An arginine stands at the rim of a largely hydrophobic, helical patch on a DUF4468 domain-containing protein from Aquimarina. That patch is our target, and facing it is an 81-residue helical minibinder. Every structure and every effect on binding described here comes from computation, not experiment.

The target sequence, which may be one domain of the protein: MKKIMLVFVALIISCSSKPEKIPLNEISEDLKWAADETAKNIIEFCNNEKALDEFNLRSSTKSKLQKGAGKYLLTCILYSTEVTDIQLGNLYRVNKLKGNIKRFKYKLDIASVNYDIMELHLDLNSNKFIANYTIHGKQKDGKWVSVLDKLELEARKFMKNLN

The starting binder: DDEIKKKYEKAQELFFKLIIELLDADPDDDDDKIKKIIEALKDAIEDLLAALSKEEDPDSPEVKKAKKHLKFLQKFLKMFD

The two are predicted to dock like this:
């Protein structure tokens, strides 16, 4: 009885989180254009004022804008410290998430000492506003990490060690 | 050189402090703490830029790169005005 219940609970948990894939040819041209332009702006917004302005226009709330500003600065640290060259590559996958959010996955063309592969994941809501974005990197040892989460931890460690 | 290092360290500290406060911002609060950090960082950047302009070789690749990054950060910080 107990062993069967524990296995059943584990199976339920593991089956409940798989995101649905949307075929690329089923994405509206209008939504794909918005995603592509937003992704381009994210790549350029550390050295292009217009790209930053366009990125900010897709931010939905004041509180998300402030949190987005912190993430923007981390992203610019990434572009200045971890890569020597970064360009937007191909959109290769779209997933459907809860709340009619769509996750657009782009390959990134990079030159990096620490990362072999990078990807941009951009989440847009049904109104084409940014719900989230993340940058994932495959380290030389083959491990995938959220590069922005790693940089946030390093920033927090830096501030802790000042004391 | 000690002057520049000290100004760089002050700007760096305020920069990372700003990142952390922006990431932790409470959406329900009007956070004057972030405004104070931004103004302090603007001042620290101006002090650092002024010190970099007094370098014996202000056109070195290292100084030019530093000035470029600092000037772009100044433009970003104006968005909070």
């Amino acid at each position: 009885m107990k062993k069967i219940m524990l296995v059943f609970v584990a199976l339920i948990i593991s089956c409940s989180s798989k995101p649905e894939k949307i075929p690329l040819n089923e994405i509206s041209e209008d939504l794909k254009w918005a995603a592509d332009e937003t992704a381009k702006n994210i790549i350029e917004f550390c050295n292009n004022e217009k790209a930053l302005d366009e990125f900010n226009l897709r931010s939905s709330t004041k509180s998300k804008l402030q949190k987005g500003a912190g993430k923007y600065l981390l992203t610019c640290i990434l572009y200045s410290t971890e890569v020597t060259d970064i360009q937007l590559g191909n959109l290769y996958r779209v997933n459907k998430l809860k709340g009619n959010i769509k996750r657009f996955k782009y390959k990134l063309d990079i030159a990096s000492v620490n990362y072999d592969i990078m990807e941009l994941h951009l989440d847009l809501n049904s109104n084409k506003f940014i719900a989230n974005y993340t940058i994932h990197g495959k380290q030389k040892d083959g491990k995938w990490v959220s590069v922005l989460d790693k940089l946030e931890l390093e920033a927090r460690k830096f501030m802790k060690n000042l004391n | 050189d000690d002057e520049i290092k000290k100004k760089y360290e002050k700007a760096q500290e305020l920069f990372f402090k700003l990142i952390i406060e922006l990431l932790d911002a409470d959406p329900d609060d009007d956070d004057d703490k972030i405004k104070k950090i931004i103004e302090a960082l603007k001042d620290a950047i101006e002090d650092l830029l002024a010190a970099l302009s007094k370098e014996e070789d202000p056109d070195s690749p290292e100084v030019k790169k530093a000035k470029k990054h600092l000037k772009f950060l100044q433009k970003f910080l104006k968005m909070f005005d």

The binder's first helix lies across the target's L73, L74, I77, F158 and M159, and its D24 forms a salt bridge with that arginine, R156. Its third helix meets the target's C46 to N48 loop, A69 and Y72. Each candidate is built on the best design so far, the template, and compared with it. Mutations are always in the binder, and the residues they touch belong to the target.

The first candidate is F72V, in the third helix, where the phenylalanine rests on C46, N47 and N48. The predicted hold on the target is neither tighter nor looser, so the template stays. Valine reaches the same loop, which suggests that a large ring is unnecessary here.

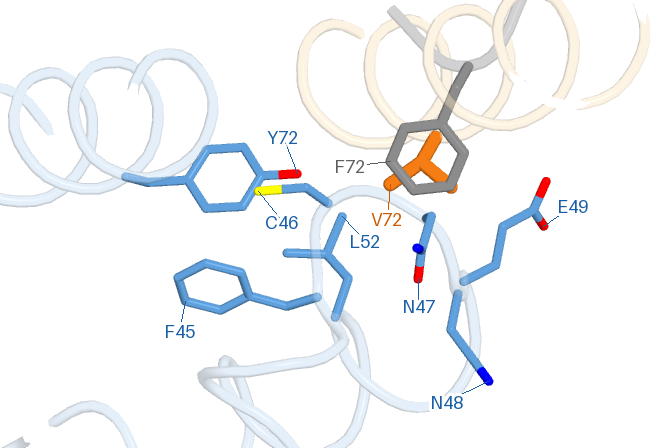
F72V beside the target's C46, N47 and N48, with the old side chain in gray, the new one in orange and target residues in blue. Throughout, dashed lines are the polar contacts of just the one model drawn; the text follows the consensus of the predictions, so the two can differ.

Next is L22N+P27N+F72T. In the first helix, L22 lies against Q66, A69 and G70; P27, in a loop, touches S63; and F72 covers the target's loop. Predicted affinity moves sharply downward. N22 keeps A69 and G70, but N27 and T72 find no lasting partner. Trading nonpolar side chains for polar ones probably costs packing, though the blame can't be divided.

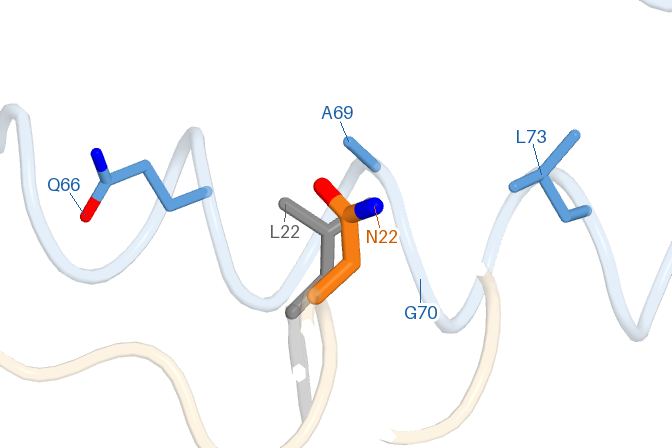
L22N with the target's Q66, A69, G70 and L73.

H69R replaces a third-helix histidine that has no consistent contact with the target. Modelled binding improves, and this becomes the template. The arginine reaches the target's S80, and the binder's K17 now meets M159. The longer side chain plausibly spans a gap that histidine could not.

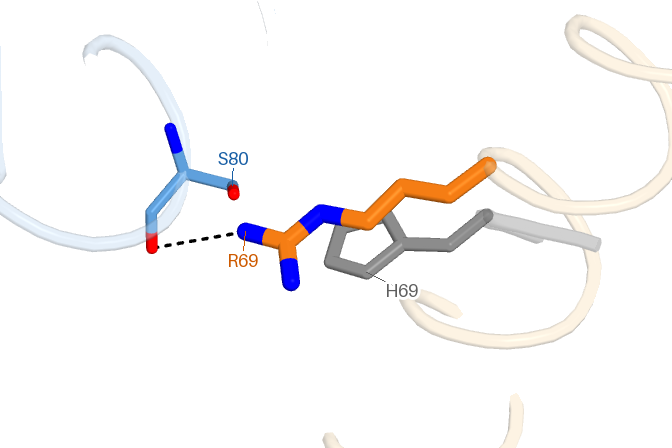
H69R with the target's S80.

M79Q changes a third-helix methionine that only grazes L52 and N56. With it installed, the binder is expected to be equivalent, and the template stands. Glutamine brushes N56 and L65, so one marginal contact seems as good as another.

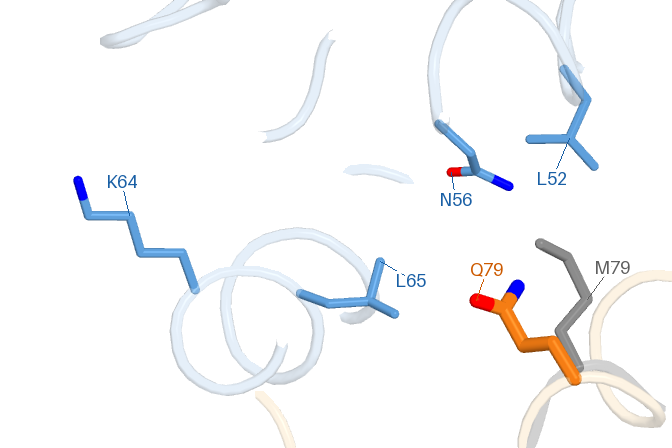
M79Q near the target's L52, N56 and L65.

I19L+L22Y+L73F+F76D alters both contact helices. I19 sits on the target's L73 and L74, and L22 on Q66, A69 and G70. The binder's own L73 skims the target's L73, while F76 nestles against A69, Y72 and L73. Following these mutations, predicted binding is greatly reduced. L19 adds G70, Y22 loses it, and F73 makes no stable contact. D76 hydrogen-bonds to Y72 but gives up A69 and L73. A charge in that greasy spot is a likely culprit, though it isn't tested alone.

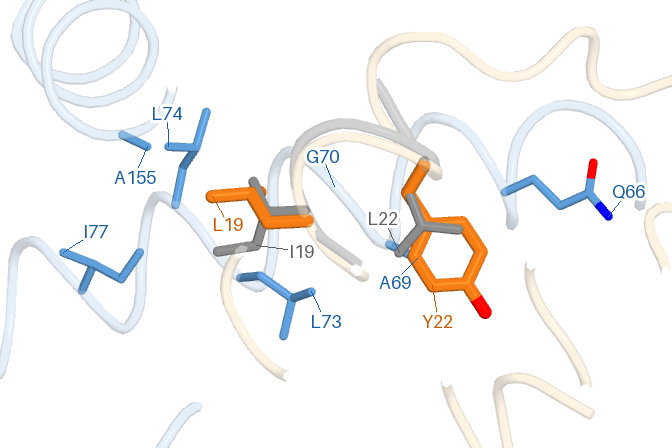
L22Y and I19L with the target's Q66, A69, G70, L73 and L74.

In L23I+D24E+D26E+F80W, the outgoing L23 touches G70 and E152, D24 pairs with R156, the loop residue D26 grazes Q66, and F80 leans on L65 and A69. The bottom line is much poorer predicted binding. I23 adds L74, E24 keeps the salt bridge, E26 remains peripheral and W80 shifts to Q66. These modest changes don't explain so large a drop.

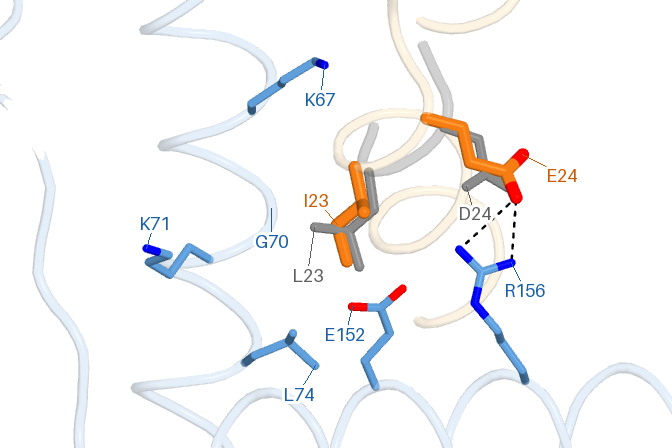
L23I and D24E with the target's G70, L74, E152 and R156.

Q12I+F16M+F72V follows. In the first helix, Q12 touches F158, and F16 lies among I77, A155, F158 and M159. In this template, F72 spans F45 through E49, plus L52. The modelled hold is tighter, and all three mutations carry forward. I12 only skims F158, M16 keeps the phenylalanine's partners, and V72 covers C46 through E49. The binder's R69 also gains a hydrogen bond to the backbone of Y79. Smaller side chains at 16 and 72 may let the helices settle better, but F72V alone was neutral earlier, and no single mutation can claim the gain.

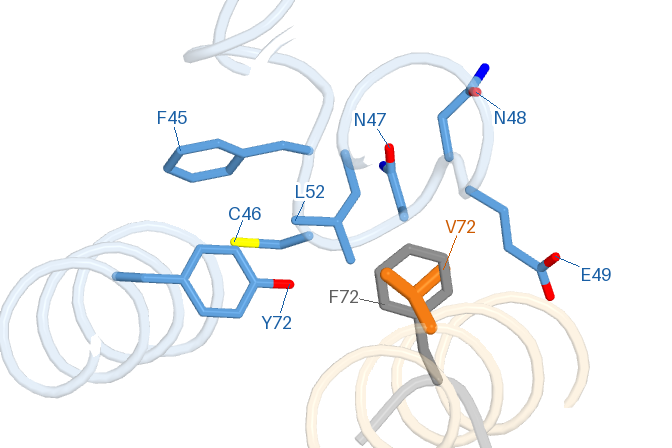
F72V against the target's stretch from F45 to E49, with L52 and Y72.

F76H swaps the ring that sits among the target's L52, A69, Y72 and L73. Computed affinity falls steeply. Histidine keeps L52, touches C46 and hydrogen-bonds to Y72, but loses A69 and L73, while the binder's R69 and V72 shed contacts too. This pocket appears to value hydrophobic packing over a hydrogen bond.

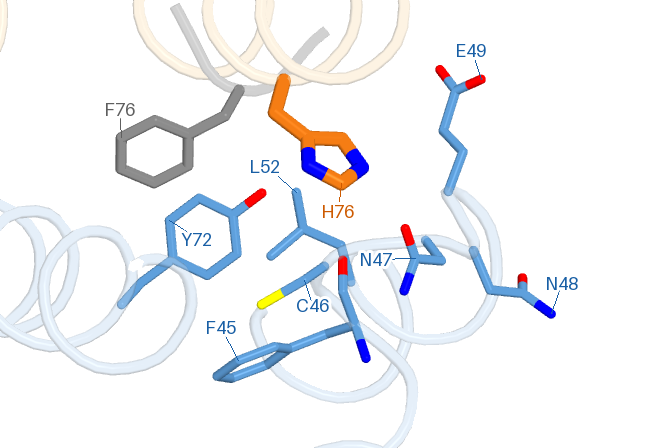
F76H with the target's C46, L52 and Y72.

F15A+K75Y+F76H pairs that histidine with two other mutations. F15, in the first helix, covers the target's L73 and I77. K75, in the third, forms salt bridges with E49 and D53, and F76 fills its pocket. Predicted binding deteriorates relative to the template. A15 hardly reaches I77, Y75 lies along E49, L52 and D53 with a hydrogen bond to D53, and H76 again lacks L73. The drop is milder than with F76H alone, hinting that the other two together compensate.

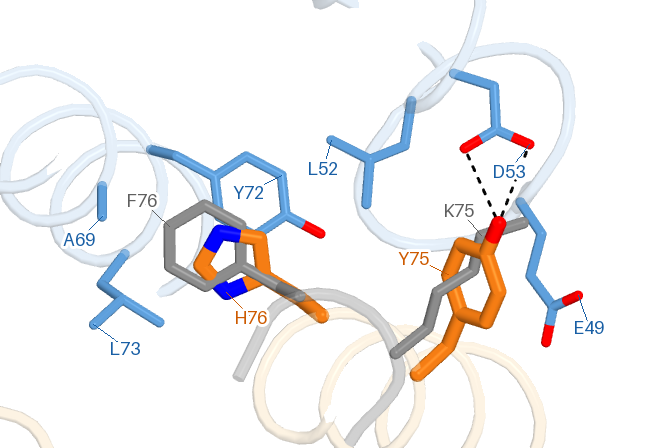
F76H and K75Y with the target's E49, L52, D53, A69, Y72 and L73.

M16G+I19A+L22H+V72I comes next. M16 touches I77, A155, F158 and M159; I19 touches L73, L74 and I77; L22 lies on Q66, A69 and G70; and V72 on C46 through E49. The result is predicted to be a far inferior binder. G16 makes only faint contact, A19 trades I77 for G70, H22 keeps just A69, and I72 just N47 and N48. Glycine probably both hollows out the interface and weakens the helix, though the mutations can't be separated.

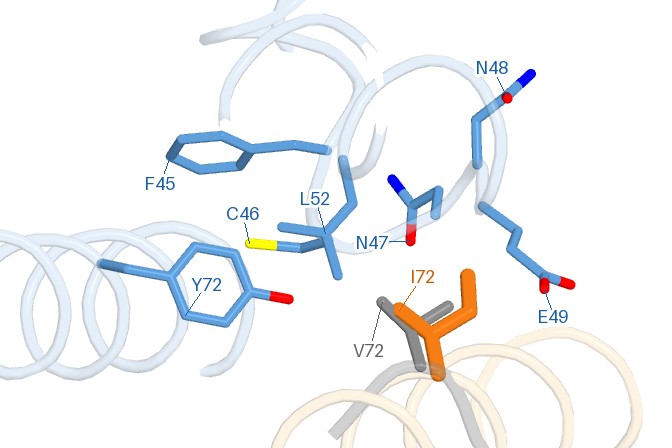
V72I near the target's C46, N47, N48 and E49.

D24L+I34R+K71R+F76Y replaces the salt-bridge partner of R156, a second-helix isoleucine grazing Q66, a third-helix lysine grazing E49, and the pocket phenylalanine. Modelled binding is greatly reduced. The binder can't be placed reliably, so there are no new contacts to read. Losing the salt bridge and adding a hydroxyl to the pocket are both plausible causes.

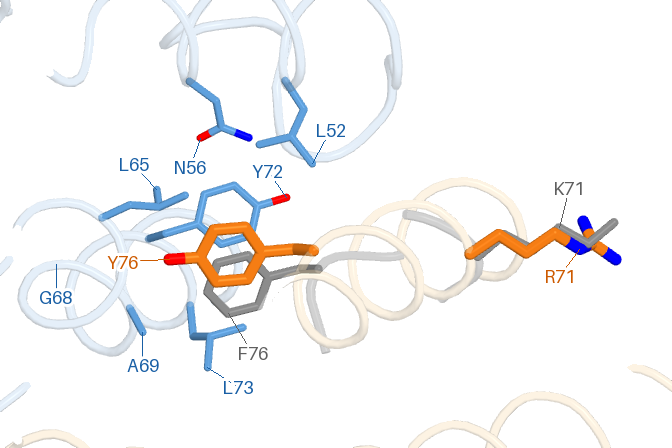
F76Y and K71R, with target residues including L52, A69, Y72 and L73.

In I20V+K33E+F80L, the first helix's I20 rests on R156 and M159, the second helix's K33 has no regular partner, and F80 touches A69. Overall, predicted binding is unaffected and the template stays. V20 trades M159 for A155, E33 remains uninvolved, and L80 touches L65 and A69. Both contact positions seem to accept a smaller hydrophobic residue.

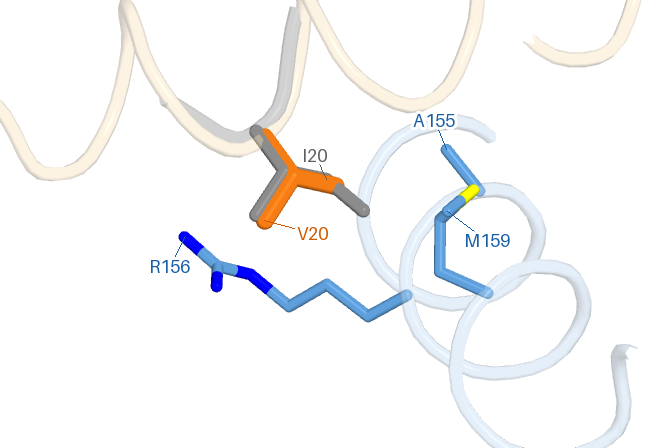
I20V with the target's A155, R156 and M159.

I20V then appears alone, shortening the side chain that lies on R156 and M159. The computed hold is about the same, and isoleucine stays. Valine again takes A155 in place of M159, apparently an even exchange.

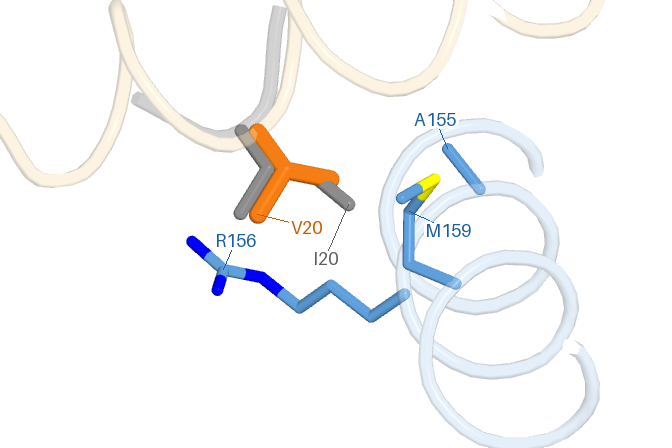
I20V on its own, beside the target's A155, R156 and M159.

F15A+D31K+E55S+K75Y removes the ring over the target's L73 and I77 and the lysine paired with E49 and D53. D31, in the second helix, and E55, in a loop, have no settled contacts. Predicted affinity moves upward, making this the new template. A15 just brushes I77, and K31 and S55 stay out of the interface. Y75 lies along E49, L52 and D53 and hydrogen-bonds to D53. A broad ring with a polar tip may suit this mixed surface, though tyrosine is never tested alone. The result also supports F76H as the liability when it accompanied F15A and K75Y.

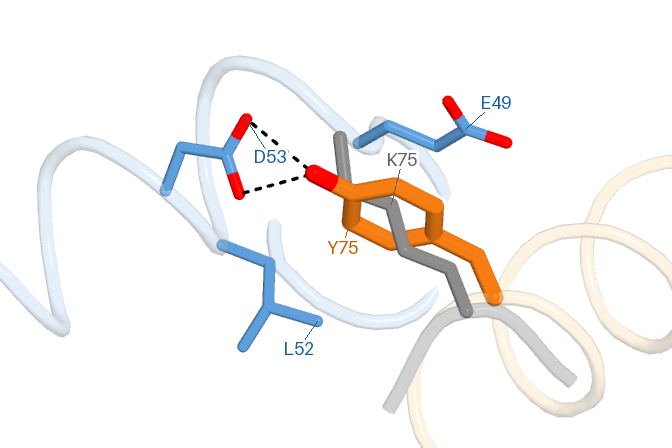
K75Y with the target's E49, L52 and D53.

K17I+I19A changes a first-helix lysine touching M159 and the isoleucine on L73 and L74. Modelled binding improves over the template, and both mutations are kept. I17 reaches F158 as well as M159, while A19 retains L73 and L74 and adds G70. The binder's A15 and M16 now press on I77, and its Y8 hydrogen-bonds to the backbone of S80. Alanine may let the helix sit closer while isoleucine covers hydrophobic surface. I19A was therefore probably not the main problem when it came with M16G.

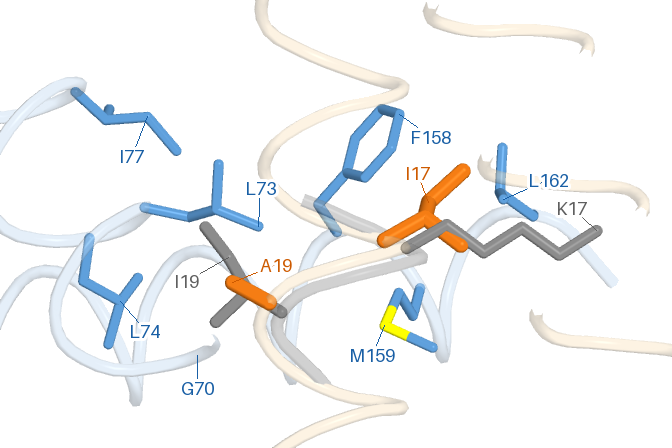
I19A and K17I with the target's G70, L73, L74, F158 and M159.

In I12A+I17E+I20Y+F80W, the outgoing I12 skims I77, S80 and T81, I17 lies on F158 and M159, I20 on A155, R156 and M159, and F80 grazes A69. This is expected to be an inferior binder. A12 loses contact and E17 lets go of F158, while Y20 keeps the same partners and W80 rests on Q66 and A69. A carboxylate beside hydrophobic side chains may contribute to the loss.

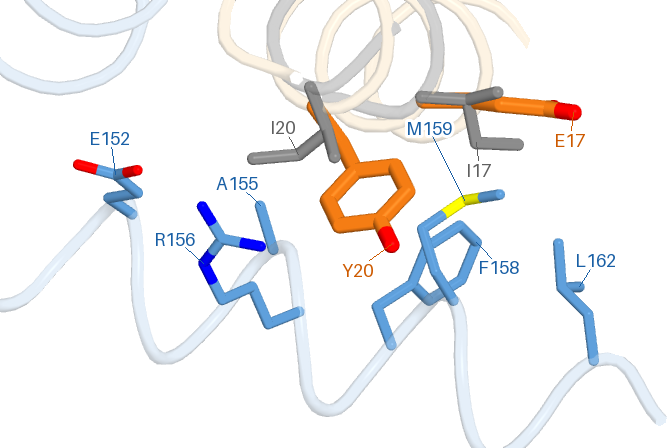
I20Y and I17E with the target's A155, R156, F158 and M159.

I17F+K68R+R69Y+V72L alters I17, on F158 and M159, and three neighbors in the third helix. K68 touches N47, R69 hydrogen-bonds to N47 and the backbone of Y79, and V72 sits on C46 to N48. Following these mutations, predicted binding is much reduced. F17 keeps only M159, and R68 stays on N47. Y69 hydrogen-bonds to S80 in place of arginine's partners, and L72 makes only glancing contacts. The likely cost is a weaker grip on the target's loop.

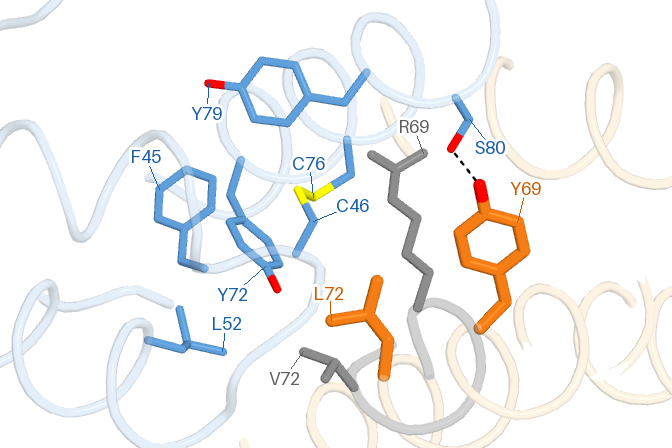
V72L and R69Y with the target's C46, Y72, C76, Y79 and S80.

The best design overall is thus the template carrying Q12I+F15A+F16M+K17I+I19A+D31K+E55S+H69R+F72V+K75Y. It is predicted to bind far better than the start, with a confidently modelled interface.

Its sequence: DDEIKKKYEKAIELAMILAIELLDADPDDDKDKIKKIIEALKDAIEDLLAALSKSEDPDSPEVKKAKKRLKVLQYFLKMFD

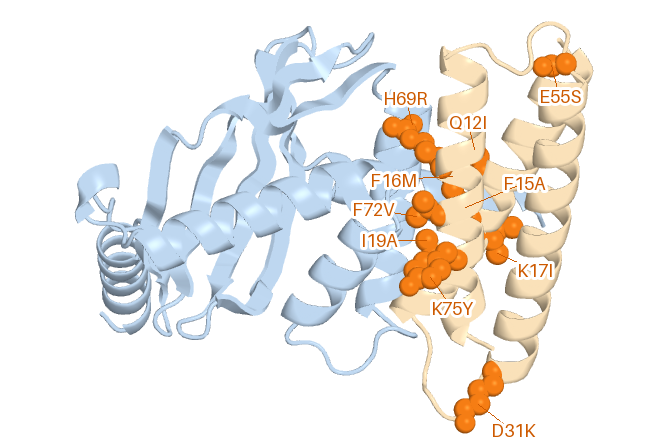
The final complex, with the target in pale blue, the binder in pale orange and side chains that differ from the start as orange spheres.

For this target, the predictions favor a first helix with a close-fitting hydrophobic face. That means methionine at binder position 16 and isoleucine at 17 against the target's F158 and M159, isoleucine or valine at 20, and room for alanine at 15 and 19. The best design also keeps leucines at 22 and 23 over the target's G70, and aspartate at 24 opposite R156.

On the third helix, they favor phenylalanine at 76 in the pocket formed by the target's L52, A69, Y72 and L73, and arginine at 69 reaching N47 and Y79. Those two preferences have the support of single mutations. Valine at 72 suits the target's loop, tyrosine at 75 fits along E49, L52 and D53, and position 79 tolerates glutamine.

Above all, the predictions argue against a polar residue at 76, even one that gains a hydrogen bond. On the weaker evidence of combined mutations, they also discourage glycine at 16, glutamate at 17, polar replacements at 22, loss of the acid at 24, tyrosine at 69 and tryptophan at 80.